Editing a minibinder against a bacterial ABM domain-containing protein

Target sequence: MAVKILIKRKFKHGNIQAASRFVINNRSGAMQQPGYISSETLRSIDDKDKILVVSMWENMEAWEAWKNSEIRKANVAELNDYLIGEAEYERYSLGLPLE

Starting binder: SRRRRRRRRAIRRFLRAARAGFGGDPNDPEYRHFARIVRNNVDQEDFLESISRYLKQRGLSGLVDLLERFVREYRALR

A model of the two together, with the target as the first chain:
């Protein structure tokens, strides 16, 4: 079942430009992965240092393979010095249960 | 609407033209994966840069000029 992964990040003041480079690098890497469907990047209207990435994957196995890949780990590690705290992850399946 | 129809037509033309870069087979798994990425991500602000990088990483740099022309056309259909 398809899943959406929400990744919330807060950047240190003045460091939001690092988000643009990370998004391009990380999305191009994710695009290479089996099971990738889409992603979008949103800026918080209320906090200009806060970024939300919403990605969609065919299943949790595809997401977990990408999350645990050395490519993604390297991209995330490069971003850590620009962040306040850790990224927050939320995972959603599509739809409500029918029964 | 007319805009939605023009946008779908532009995507179809691009994907048909790009197929040759994958050997011409519409059922090629790599081509089908690319086509799905395009259809689901074309409206992202960084689409051109992200997809260009994807193509280069897969040894498909020959498609980058076609991609750039497509994105320019697609965005002009606003």

All structures and binding effects described here were predicted by computation, not measured.

1. With S50I and Y54L in place, predicted binding was far weaker than for the starting design, the first incumbent. Both helix 3 residues had rested against target M31, and Y54 also against Q32. The mutant could not be placed reliably on the target, leaving the cause unresolved.

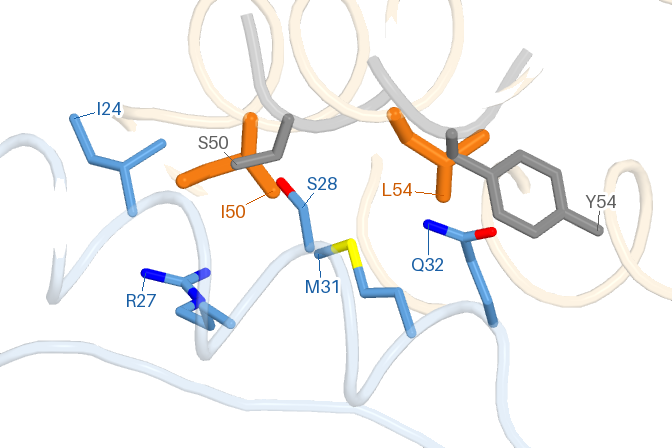
S50I and Y54L near target S28, M31 and Q32, with old side chains gray, new ones orange and target residues blue. Dashes in these pictures mark polar contacts in a single prediction; a bond that most other predictions lack is treated as absent in the text.

2. Taking on N40A and R58Q brought a large predicted loss of binding. Binder N40, in helix 2, had touched target I37, and binder R58 had touched target Q32. No dependable complex emerged to show which edit mattered.

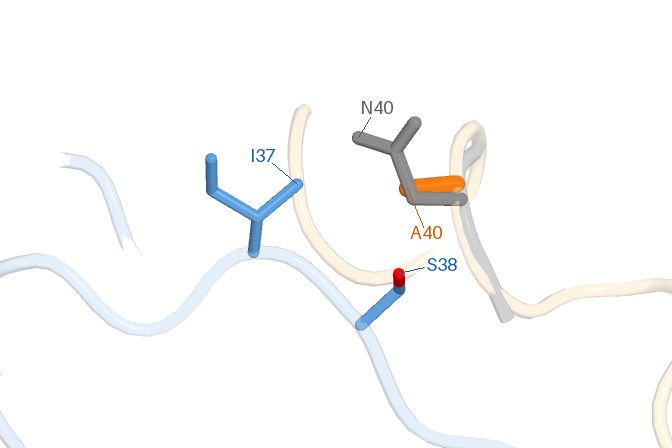
N40A beside target I37 and S38.

3. Carrying Q44E and R53L, the binder was predicted to attach far more firmly. In the binder's loop, Q44 had only leaned against target E40; E44 added a salt bridge to R27 and a hydrogen bond to the T41 backbone, plausibly outweighing repulsion from E40. L53 gave up the arginine's hydrogen bond to target N25 but stayed against S28, which now hydrogen-bonded to the backbone of binder S50 and Y54. Both edits were carried forward, their separate contributions unknown.

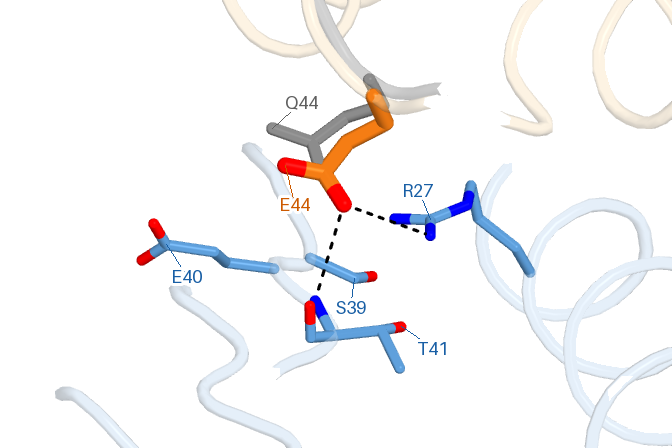
Q44E among target R27, E40 and T41.

4. Bearing N40F and Q57A, the mutant had about the incumbent's predicted affinity. F40 met target I37 as the asparagine had. A57 lost hydrogen bonds to target S28 and Q32, and binder R58 let go of Q32, suggesting these polar contacts were dispensable. Neither edit was kept.

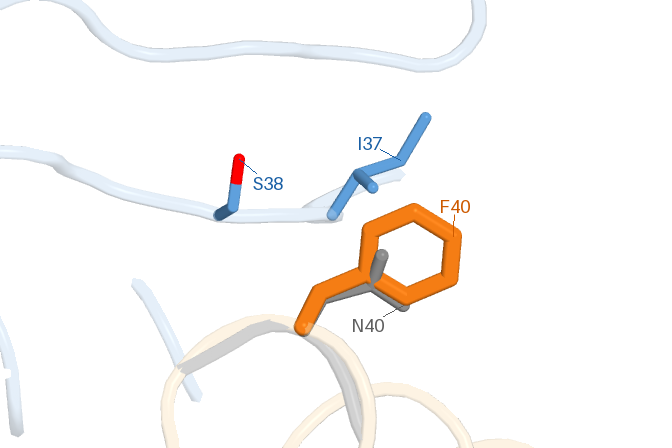
N40F beside target I37 and S38.

5. With N27A, I51F and Q57A, the target was engaged better in the prediction, and this mutant became the incumbent. Binder position 27 had no lasting target contact either way, and A57 again shed its hydrogen bonds. F51 replaced isoleucine against target M31, which binder F47 now reached too. Aromatic rings suit methionine's polarizable sulfur, a possible explanation, though I51F was not isolated.

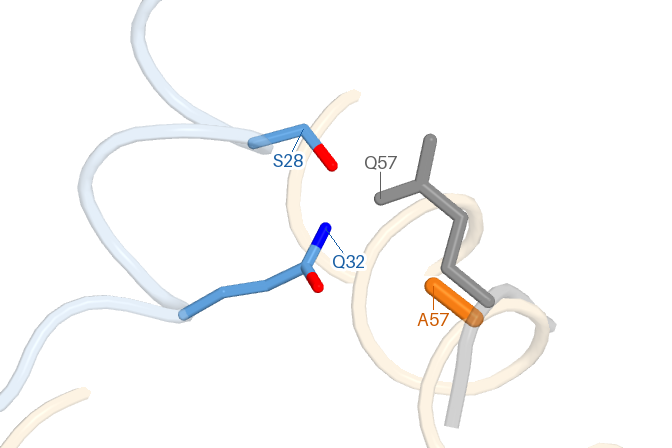
Q57A near target S28 and Q32.

6. Adopting H33R, Y54F and A57D caused a large loss of computed binding. Binder R33 extended the histidine's hydrogen bonding from the target's M31 backbone to that of Q32 and Q33. F54 kept the tyrosine's contacts, and D57 hydrogen-bonded to target Q32. Some packing elsewhere was lost, but the contacts did not readily explain the drop.

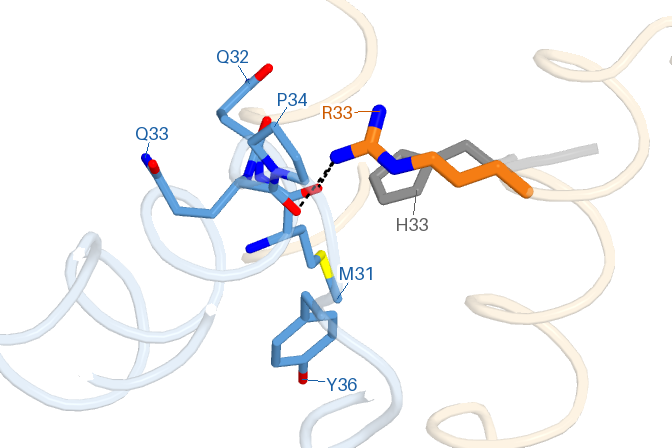
H33R near target M31, Q32 and Q33.

7. Carrying R32Q and N40F, the binder was expected to hold about as firmly as the incumbent, which stayed. Binder position 32 made no persistent contact, and F40 again lay against target I37, where the larger ring apparently added little.

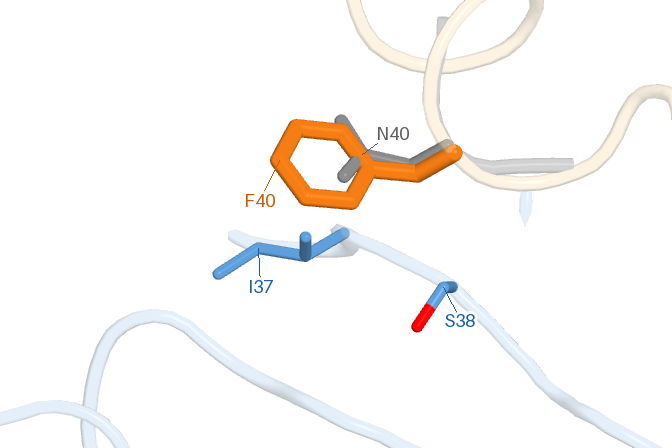
N40F next to target I37 and S38.

8. Bearing R7M and R58Q, the mutant bound with essentially unchanged predicted strength and was not kept. Binder position 7, in helix 1, stayed off the interface, and either residue at 58 only grazed target Q32. This cast suspicion on N40A in mutant 2, although R58 had been more engaged then.

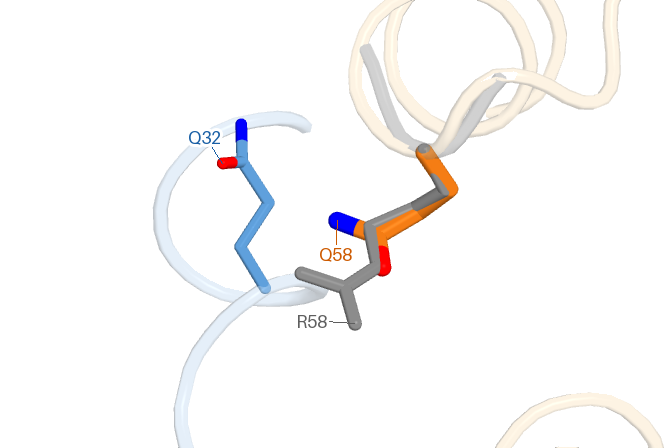
R58Q near target Q32.

9. With E49K, F51E and A57D, modelled binding fell far below the incumbent's. K49 still touched target I24, and D57 only brushed S28 and Q32. E51 put a carboxylate against hydrophobic target M31, a likely penalty, though the other charge changes may have contributed.

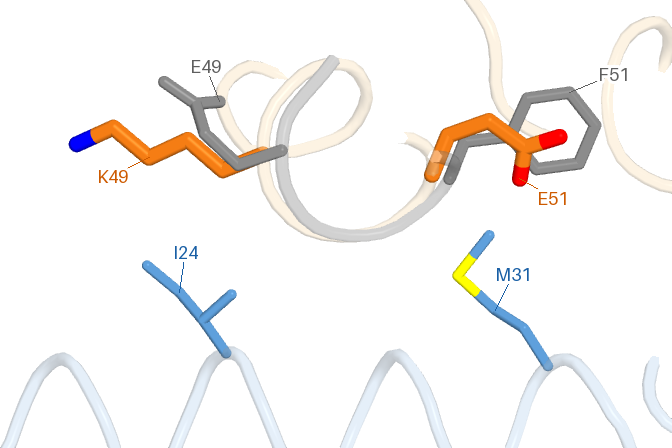
E49K and F51E against target I24 and M31.

10. Introducing S50E and L53I produced a large predicted loss. Binder S50 had nestled against target I24 and R27; E50 reached M31 as well and formed a salt bridge with R27. I53 kept the leucine's contact with target S28. Perhaps crowding or burying a charge cost more than the salt bridge returned.

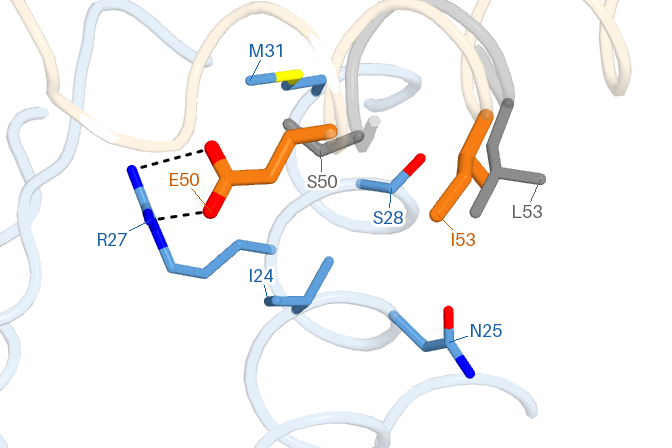
S50E and L53I among target I24, R27, S28 and M31.

11. Carrying D46Q and E49D, the binder was predicted to attach about as firmly, so the incumbent remained. In the loop, Q46 exchanged the aspartate's salt bridge with target R27 for a hydrogen bond to S20, and both positions still touched I24. That bridge seemed replaceable, at least with binder E44 present.

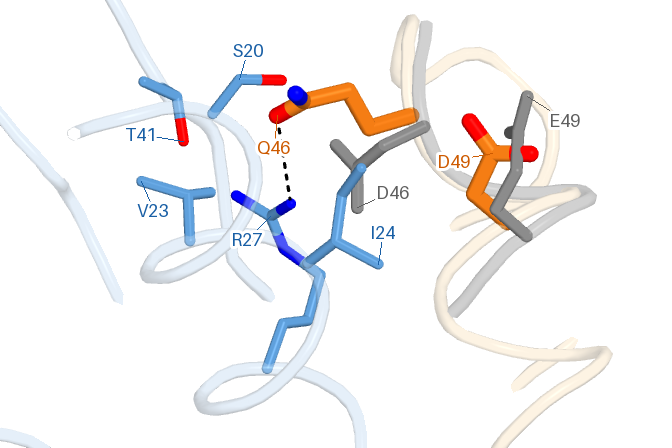
D46Q and E49D near target S20, I24 and R27.

12. Bearing E44Y, E49F and S50Q, the mutant was predicted to bind much less strongly, and its placement was uncertain. Tyrosine could not supply E44's charge pairing with target R27, and larger side chains now occupied the binder positions that had faced I24. Either could have been responsible.

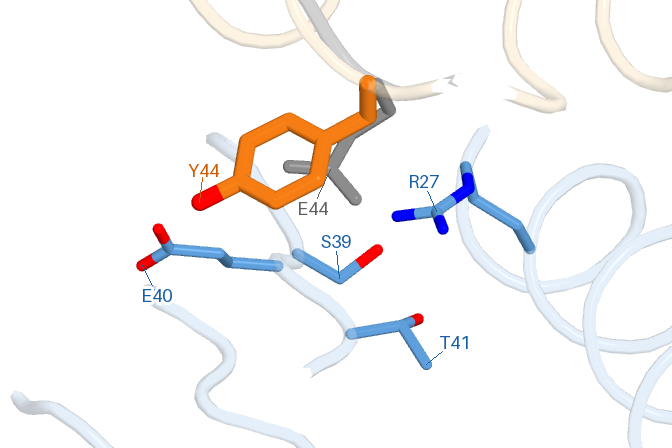
E44Y, overlaid on the incumbent's pose, near target R27, E40 and T41.

13. With R2D, I37L and S50V, computed engagement was far worse. Binder position 2 was away from the interface, and L37 kept the isoleucine's contacts with target M31 and Y36. V50 touched more of the target helix but lost the backbone hydrogen bond to S28, while binder R36 lost its salt bridge to target E58. The branched valine may have nudged the binder out of position.

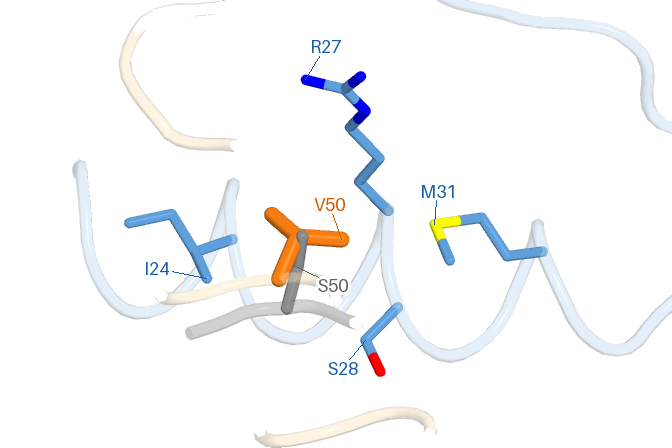
S50V among target I24, R27, S28 and M31.

14. Taking on E49Y and A57V led to a loss of predicted binding. Y49 lay against target I24 as the glutamate had, and V57 met Q32 more fully than alanine. Added bulk along helix 3 did not help, for reasons the contacts left unclear.

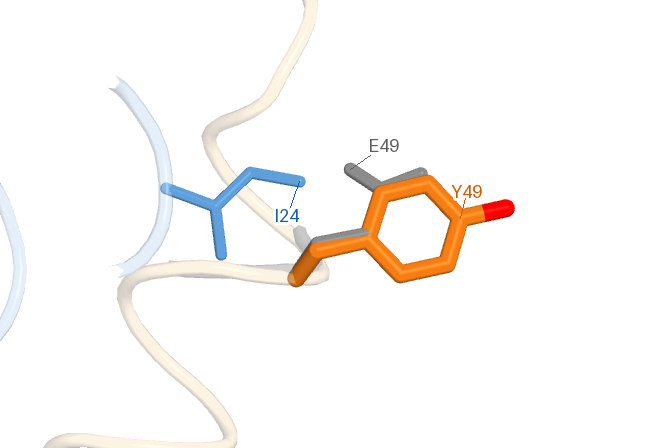
E49Y beside target I24.

15. Carrying N41D and R58L, the binder was expected to attach far less firmly, and no convincing pose was found. Binder R58 had been marginal, but N41 had hydrogen-bonded to target Y36 and the strand backbone at I37 and S39. An amide can both donate and accept there, whereas a carboxylate only accepts; still, the edits could not be separated.

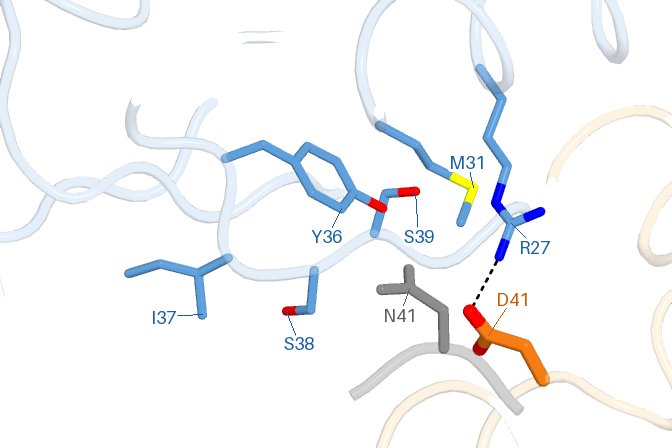
N41D near target Y36, I37, S38 and S39.

16. Bearing R36K and N41D, the mutant roughly matched the incumbent's predicted strength, without replacing it. K36 preserved the salt bridge to target E58 and hydrogen-bonded to the Y36 backbone. D41 retained its bonds to target Y36 and S39, while binder N40 took over the one to I37. Aspartate was thus tolerable in this company, and could not simply be blamed for mutant 15.

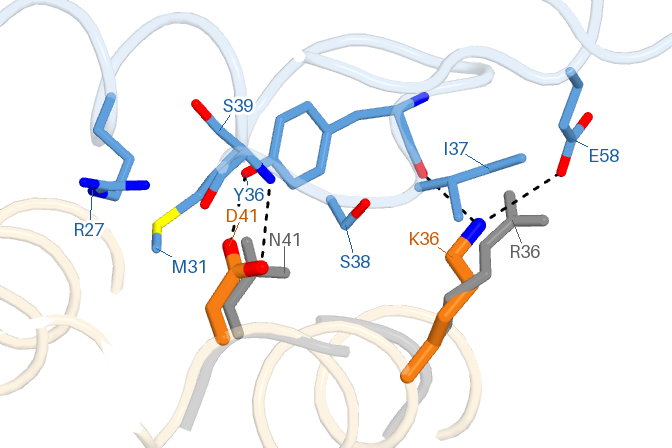
N41D and R36K near target Y36, I37, S39 and E58.

17. With I37M, E44Q and F47Y, predicted binding was far poorer. Binder M37 still met target M31 and Y36, but Y47 left M31 for R27. Q44 lost the R27 salt bridge and hydrogen-bonded to the target's S39 backbone instead of T41. This was consistent with a role for the acid at 44, though reduced cover over M31 might also have counted.

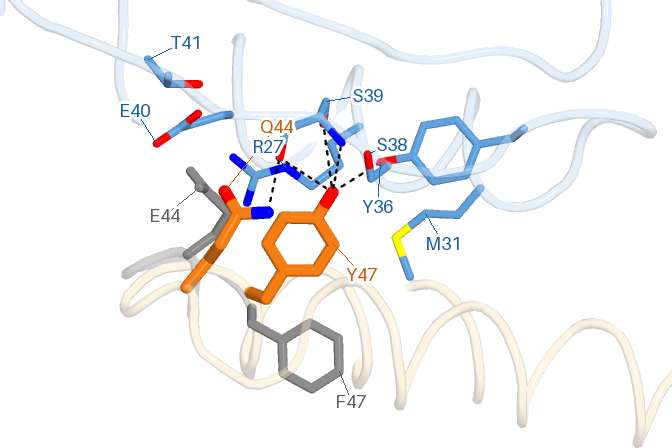
E44Q and F47Y near target R27, M31, S39 and T41.

18. Adopting S50N and Y54W brought a large predicted loss, with no trustworthy binding geometry. Both edits enlarged binder residues that had lain close against the target helix around S28, so crowding was a reasonable guess.

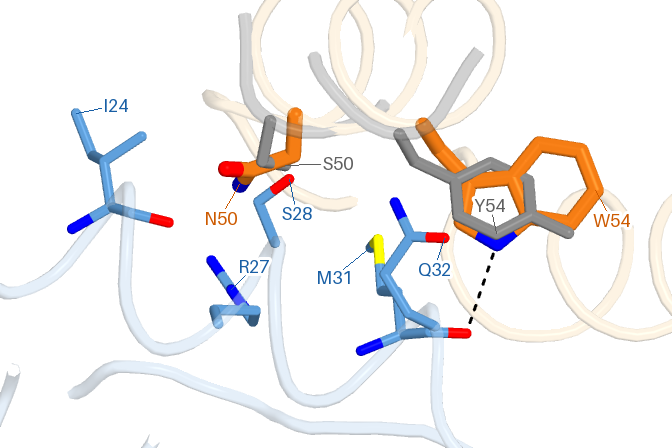
S50N and Y54W near target I24, S28, M31 and Q32.

The best design was mutant 5, which carried N27A, Q44E, I51F, R53L and Q57A. It had a confidently modelled interface and far better predicted binding than the start.

Final binder: SRRRRRRRRAIRRFLRAARAGFGGDPADPEYRHFARIVRNNVDEEDFLESFSLYLKARGLSGLVDLLERFVREYRALR

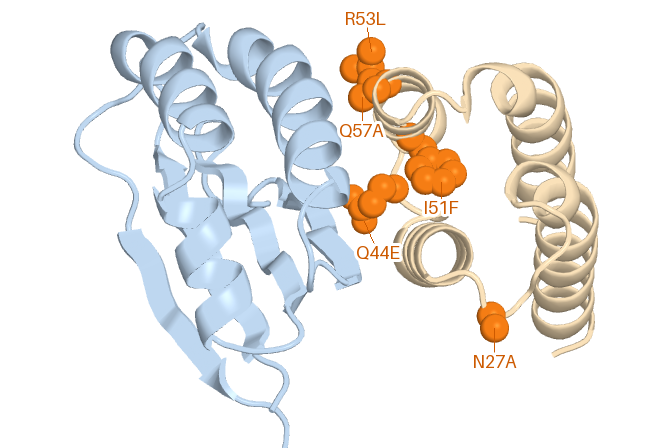
The final complex, with the target pale blue, the binder pale orange and side chains that differ from the start as orange spheres.

Against this target, the predictions favor nonpolar and aromatic cover for M31, supplied by binder I37, F47, F51 and Y54, and an acid at binder 44 facing target R27. Along the target helix, they favor a small serine at binder 50, with leucine at 53 and tyrosine at 54 beside it. Near the target strand, the preferred arrangement has hydrogen bonding from binder 41 and a positive side chain at 36 for target E58. Binder 40, 46 and 58 accepted some substitutions, and alanine sufficed at 57.

The predictions argue against enlarging binder 50, replacing Y54, removing the acid at 44, or placing one at 51 or 57. Every mutant with such an edit was predicted to bind far worse, even when it gained contacts. Since edits always came in combination, these preferences remain inferences about individual positions.